Interviewer: What surface does this 64-residue minibinder cover on its target, the 2-amino-4-hydroxy-6-hydroxymethyldihydropteridine pyrophosphokinase of an unclassified Candidatus Pelagibacter?

The target sequence is: MIYIGLGSNLGNRIQNIENAKYLLKSHGIDILKSSSYYETLSWPDTTNPKFINIIIESNTNIPADRLIKIFKLIEKKLGRRKGPRNSPRTCDIDLISYRDKIFLDKIKIPHKRMSKRNFVLLPLFEIAPDWIHPITKKSVKDLIFSLPIKDITTIKQI

The starting binder is: SREEELERLEKEFRKEMEKLVAAGLGAFFIRLISKLHDGVPEEGKSVEEALEKLIEIAREALKQ

Predicted structure:
Amino acid sequence: MIYIGLGSNLGNRIQNIENAKYLLKSHGIDILKSSSYYETLSWPDTTNPKFINIIIESNTNIPADRLIKIFKLIEKKLGRRKGPRNSPRTCDIDLISYRDKIFLDKIKIPHKRMSKRNFVLLPLFEIAPDWIHPITKKSVKDLIFSLPIKDITTIKQI
Amino acid sequence: SREEELERLEKEFRKEMEKLVAAGLGAFFIRLISKLHDGVPEEGKSVEEALEKLIEIAREALKQ
Repeated sequence: MIYIGLGSNLGNRIQNIENAKYLLKSHGIDILKSSSYYETLSWPDTTNPKFINIIIESNTNIPADRLIKIFKLIEKKLGRRKGPRNSPRTCDIDLISYRDKIFLDKIKIPHKRMSKRNFVLLPLFEIAPDWIHPITKKSVKDLIFSLPIKDITTIKQI
Repeated sequence: SREEELERLEKEFRKEMEKLVAAGLGAFFIRLISKLHDGVPEEGKSVEEALEKLIEIAREALKQ
């Protein structure tokens, strides 16, 4: 199975994610499962834009390097004509995991920082509770409980 | 101190949540953590009070 992360912190965040899912399908990337929406709470500073994130499951035959190019094209299409350089993002699309394969060169899969990201681990746990990291051999639940407690308590399913 | 009490509650919360997941209650765990912050700023509850309540709820679920 292939796992893809989608995140948005600009405008109608849920609609942006759904637009991205539609564009993924139009490029031949099937969506077998989609997690609930997860919002990362800005604690204690509530002035920052909050992300909504999901994980989707796919079984596409598209190679990982081509998937990443497709993701960049979709991100540009959704985020073109954005404001200042550090503006919030319409939708980020990340390749989280590509079956049991490990890529350590030009692309790095599984995503290098996924083990420290509550907004990846919790939605992944929802749709793939038996997922095992191919490098560390840790389960997704073990990765969640390795997070600082604040990272477990600052994310909610919406 | 308040910082020491919060740290103790966080450790205790983590232990109870790990027990829920080990008992196959992962979906319940996800919903429980989502409730931690739903009402804290709006209802005037402190994080400590919310953690205490969620720990109690988890322990009750584990007894059954």

Designer: It covers a largely hydrophobic patch. The binder's first helix lies against target Phe145 and Ile149, and its second reaches target Phe125, Phe145, Ile152 and Thr153. The structures are computed, and every verdict rests on a predicted interface score, with no affinity measured.

Interviewer: What happens when binder Glu18, in the first helix, goes to Phe?

Designer: That mutant is inferior by the score, so the starting design stays. Glu18 has no steady target contact, and with Phe the binder cannot be placed confidently, which leaves the cause unclear.

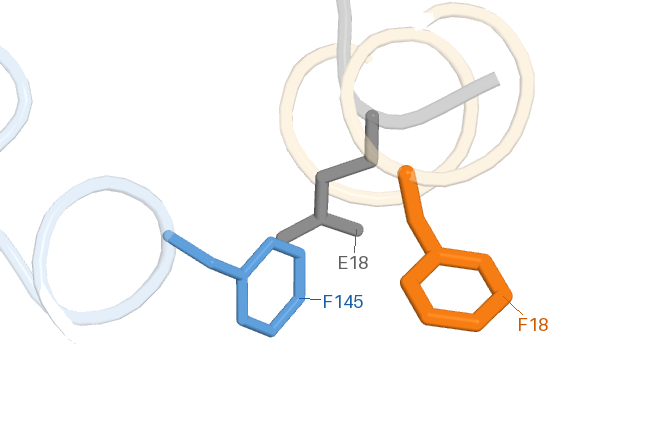
Binder Glu18 to Phe beside target Phe145, with the old side chain gray, the new one orange and target residues blue. These views use one predicted model apiece and draw its polar contacts as dashes; the text follows the consensus of the predictions, so the two can differ.

Interviewer: And binder Arg14 to Lys, in the same helix?

Designer: It is superior by the score and becomes the best design so far. Lys keeps Arg's hydrogen bonds to the backbone of target Phe145 and Leu147 and its contact with Ile149, while adding packing against Phe145 and Ile152. The binder shifts, its Phe29 gaining target Leu122 and its Phe13 leaving target Ile149. A slimmer positive group may fit more snugly beside those backbone carbonyls.

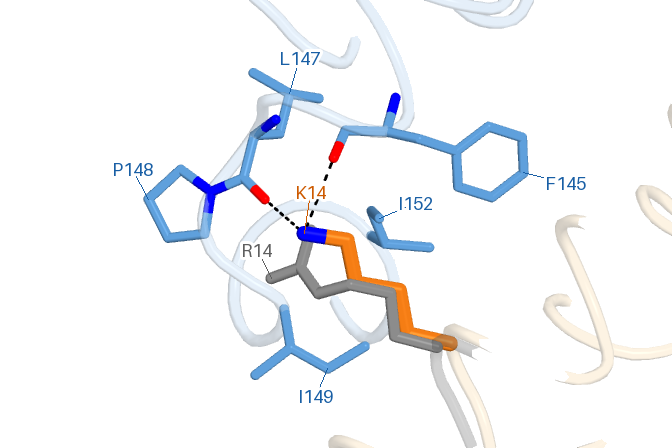
Binder Arg14 to Lys, with target Phe145, Leu147, Ile149 and Ile152.

Interviewer: What about binder Glu18 to Leu together with Phe29 to Met, in the second helix?

Designer: By the score the pair is inferior, and it is dropped. Leu18 keeps the contact Glu18 now makes with target Phe145 and adds Lys141. Met29 holds target Phe125 and Phe145 but loses Leu122 and Ile152. A flexible chain may fill the space less well than a ring, though either edit could be responsible.

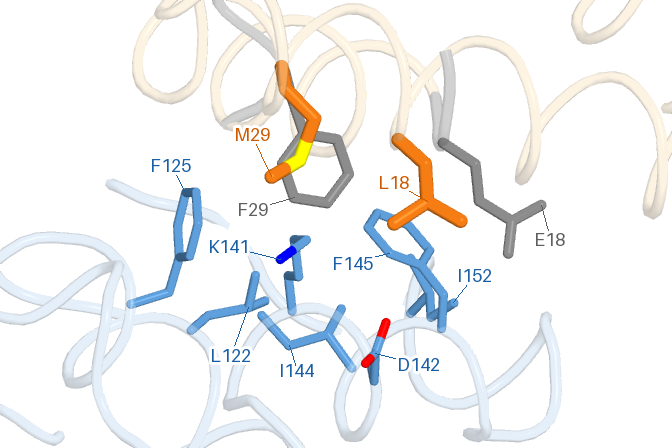
Binder Phe29 to Met and Glu18 to Leu, with target Leu122, Phe125, Lys141, Phe145 and Ile152.

Interviewer: How does binder Glu18 to Asp fare with Val21 to Ile?

Designer: It is far inferior by the score, so neither edit stays. Both original residues touch target Phe145, and Val21 also meets target Phe125 and Lys141. The mutant has no reliable placement, so its contacts cannot tell us why.

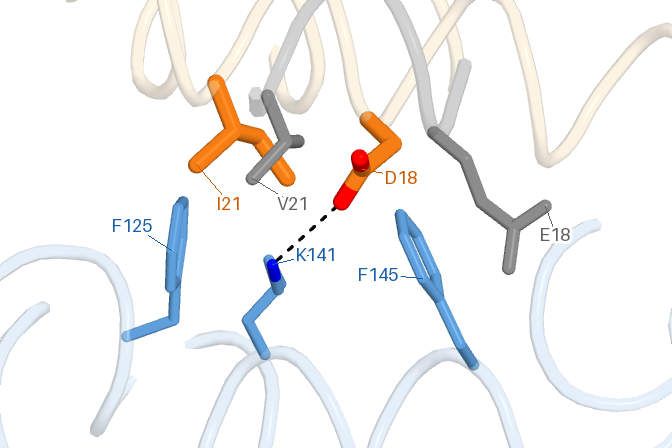
Binder Val21 to Ile and Glu18 to Asp, with target Phe125, Lys141 and Phe145.

Interviewer: And binder Pro41 to Gln, in the second helix?

Designer: This mutant is far superior by the score, and the edit is carried forward. Pro makes no steady contact, whereas Gln hydrogen-bonds to the backbone of target Thr153. Binder Val40 also reaches that threonine, and binder Glu42 forms a salt bridge with target Lys156, although some packing on target Leu122 and Ile149 goes. Proline cannot donate a hydrogen bond and tends to disrupt helices, so replacing it may also settle its neighbours.

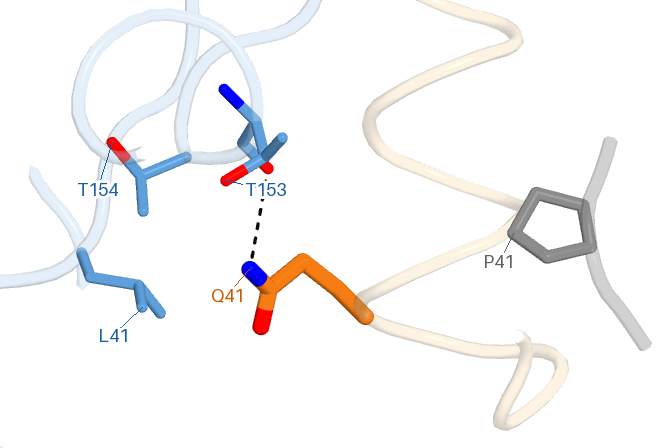
Binder Pro41 to Gln, the old binder laid onto the new pose, with target Leu41, Thr153 and Thr154.

Interviewer: What does binder Ile30 to Ala do?

Designer: The result is far inferior by the score, and Ile stays. From the second helix, it spans target Tyr38, Phe125, Glu126 and Gln157, while Ala only grazes Gln157. A methyl group is probably too small to cover that surface.

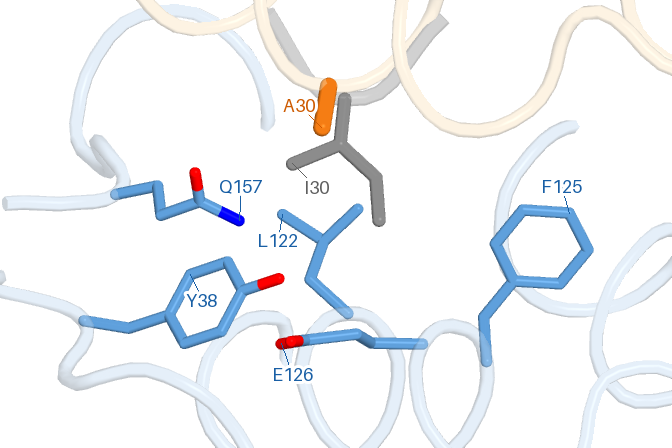
Binder Ile30 to Ala, with target Tyr38, Phe125, Glu126 and Gln157.

Interviewer: Suppose binder Glu18 goes to Lys, and Lys35 to Arg.

Designer: Together they are superior by the score, and both join the best design so far. Lys18 rests on target Phe145 as Glu did, and second-helix position 35 has no steady contact either way. Binder Gln41 gains packing against target Leu41. The contacts explain little, and neither edit can take the credit alone.

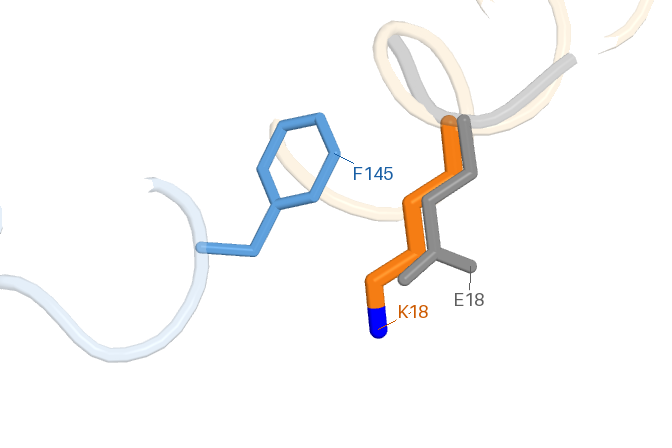
Binder Glu18 to Lys beside target Phe145.

Interviewer: And binder Ile33 to Val, in the second helix?

Designer: The score is about level, so Ile is retained. Both side chains lie against target Ile152, and binder Phe29 picks up target Leu122 and Ile144. The site seems to tolerate a slightly smaller branched residue.

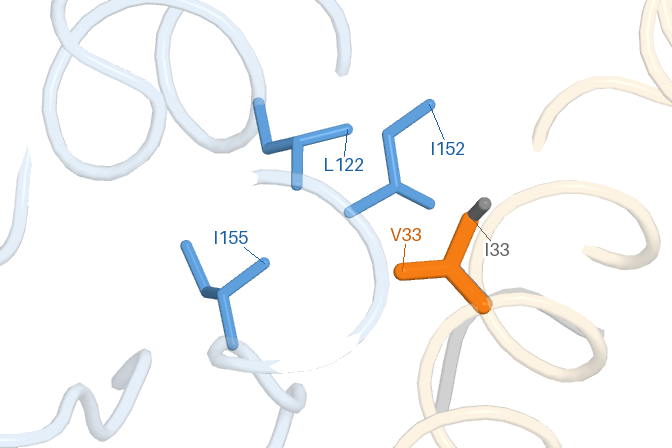
Binder Ile33 to Val, with target Leu122, Ile152 and Ile155.

Interviewer: Further along that helix, what about binder Val40 to Ala?

Designer: That is far inferior by the score, and is set aside. Either residue only brushes target Thr153, but the neighbours suffer. Binder Gln41 loses its hydrogen bond and its contact with target Leu41, and binder Glu42 loses its salt bridge. Val may help hold this stretch in position.

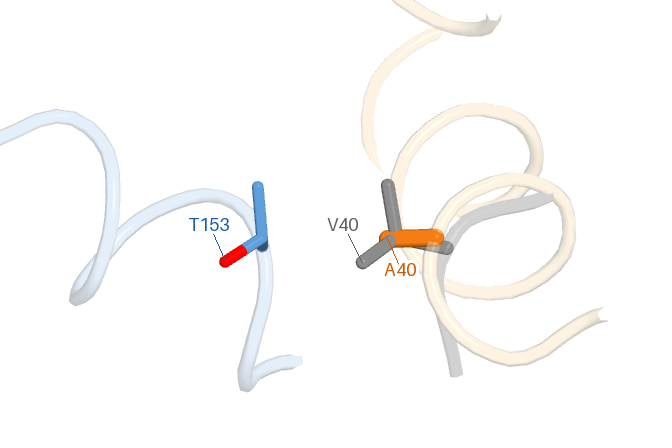
Binder Val40 to Ala beside target Thr153.

Interviewer: How does binder Leu36 to Ile compare?

Designer: By the score it is far inferior, so Leu remains. Both isomers touch target Thr153, and binder Phe29 and Ile33 even gain contacts, so the interface offers no clear explanation. Ile branches closer to the backbone, which might suit this part of the second helix poorly.

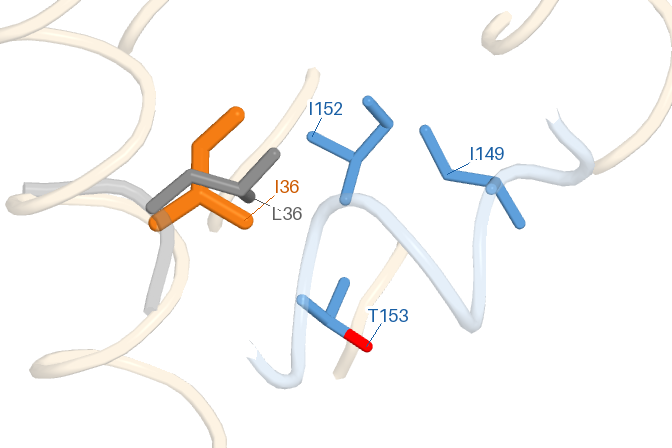
Binder Leu36 to Ile, with target Ile149, Ile152 and Thr153.

Interviewer: What comes of binder Phe29 to Tyr with Val40 to Leu?

Designer: The mutant is far inferior by the score and is discarded. The binder sits differently. Where Phe29 lay on target Phe125 and Phe145, Tyr hydrogen-bonds to the backbone of target Thr153 and Ile155, and position 40 moves from target Thr153 to Phe145. Binder Lys14 and Met17 lose their hold on Phe145. The new bonds apparently fail to compensate, but the two edits cannot be separated.

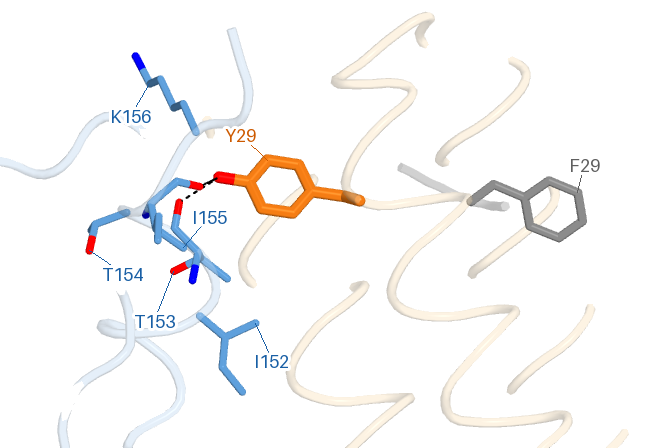
Binder Phe29 to Tyr, the old binder laid onto the new pose, with target Ile152 through Lys156.

Interviewer: Back in the first helix, what about binder Val21 to Ala?

Designer: Ala is inferior by the score, so Val stays. The contact with target Phe125 gives way to one with Lys141, while binder Val47 reaches target Ile149. Val's larger nonpolar surface probably suits the aromatic ring better.

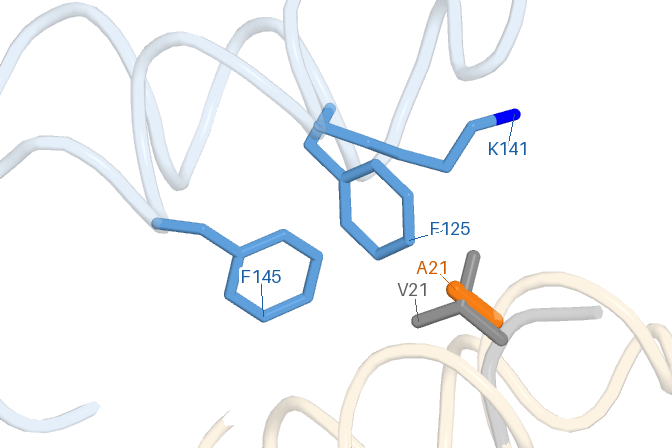
Binder Val21 to Ala, with target Phe125, Lys141 and Phe145.

Interviewer: And binder Val40 to Gln?

Designer: It comes out far inferior by the score, and Val is kept. Gln skims target Thr153 just as Val does, and no contacts are lost elsewhere, so they do not explain it. Taken with Ala, this suggests that both size and nonpolar character matter here.

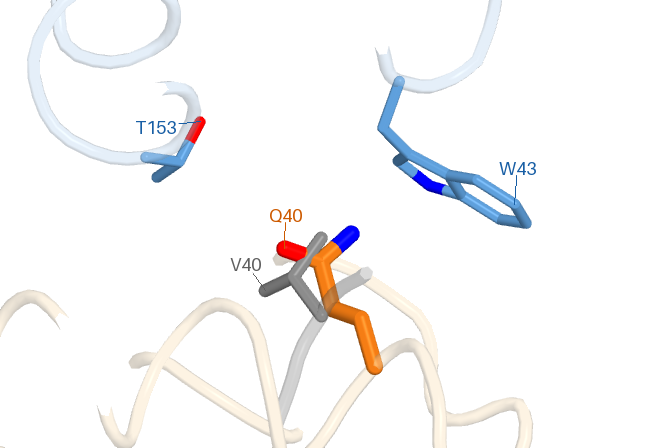
Binder Val40 to Gln, with target Trp43 and Thr153.

Interviewer: What if binder Lys14 goes to Ile and Lys18 to Met?

Designer: That combination is inferior by the score, and both lysines remain. The new residues still touch target Phe145, but position 14 loses its hydrogen bonds to the target backbone, and binder Leu51 leaves target Ile149. Ile's side chain has no donor, a plausible cause, although Met may contribute.

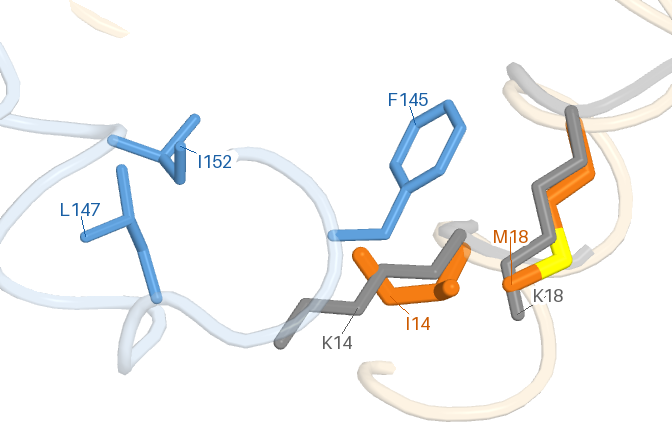
Binder Lys14 to Ile and Lys18 to Met, with target Phe145, Leu147 and Ile152.

Interviewer: In the second helix, how about binder Ile30 to Val with Ser34 to Trp?

Designer: The pair is far inferior by the score and is not adopted. Ser34 sits against target Lys156 and hydrogen-bonds to the backbone of Gln157, beside the patch that binder Ile30 covers. No trustworthy pose emerges for the mutant. Val might underfill that patch, or Trp might crowd the target's strand.

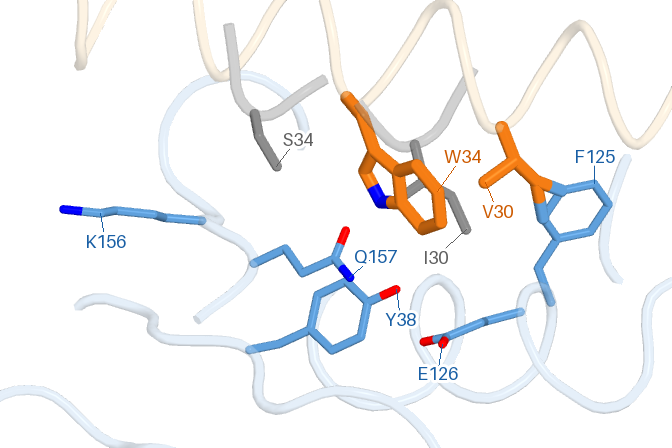
Binder Ile30 to Val and Ser34 to Trp, with target Tyr38, Phe125, Glu126, Lys156 and Gln157.

Interviewer: And binder Ser34 to Tyr on its own?

Designer: It too is far inferior by the score, so Ser stays. Where Ser fits against target Lys156 and Gln157, Tyr leaves the binder's placement uncertain. Both mutants at this position are consistent with there being too little room for a ring.

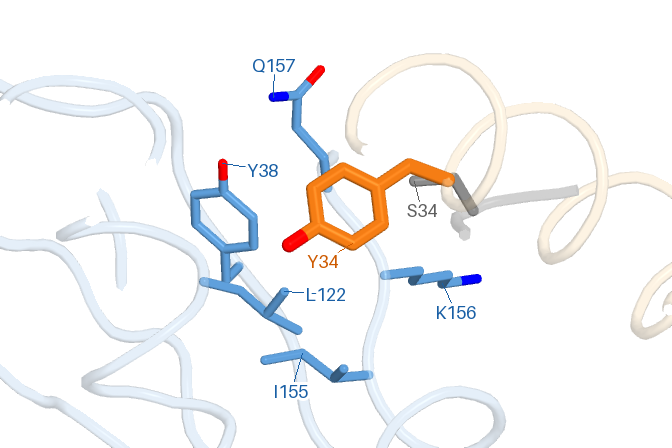
Binder Ser34 to Tyr, with target Tyr38, Leu122, Ile155, Lys156 and Gln157.

Interviewer: Which design is best overall?

Designer: The one carrying Arg14 to Lys, Glu18 to Lys, Lys35 to Arg and Pro41 to Gln. It is far superior to the start by the score, with a confidently predicted interface.

Its sequence is: SREEELERLEKEFKKEMKKLVAAGLGAFFIRLISRLHDGVQEEGKSVEEALEKLIEIAREALKQ

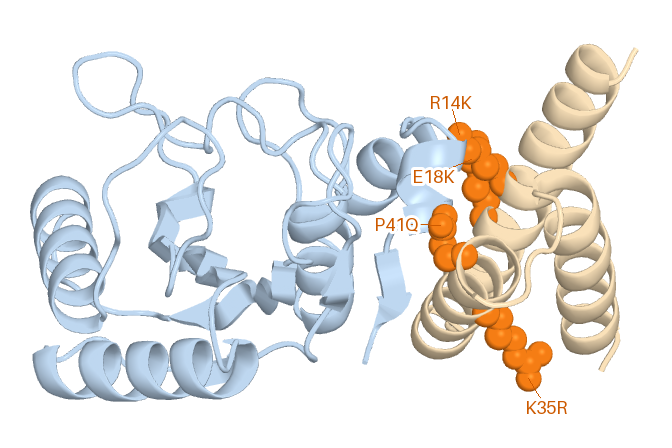
The whole final complex, target pale blue and binder pale orange, with side chains that differ from the start as orange spheres.

Interviewer: So what does this target want from a binder?

Designer: The predictions favor a nonpolar centre flanked by hydrogen bonds to the target's backbone. Binder Met17, Val21 and aromatic Phe29 cover the target's Phe125 and Phe145 patch. Binder position 30 needs bulk like Ile's, while 33 accepts Ile or Val against target Ile152.

On one flank, they favor binder Lys14 as a donor to target Phe145 and Leu147. On the other, they favor a small Ser34 against target Gln157 and Gln41 against target Thr153, with binder His37 lying along that stretch and acidic Asp38 and Glu42 pairing with target Lys156. Binder Lys18 and Arg35 are supported only as a pair.

In the binder, the predictions argue against Ala at 21 or 30, Phe at 18, a large ring at 34 and Pro at 41. They also favor keeping Leu36 and Val40, where even modest edits are costly despite little direct contact with the target.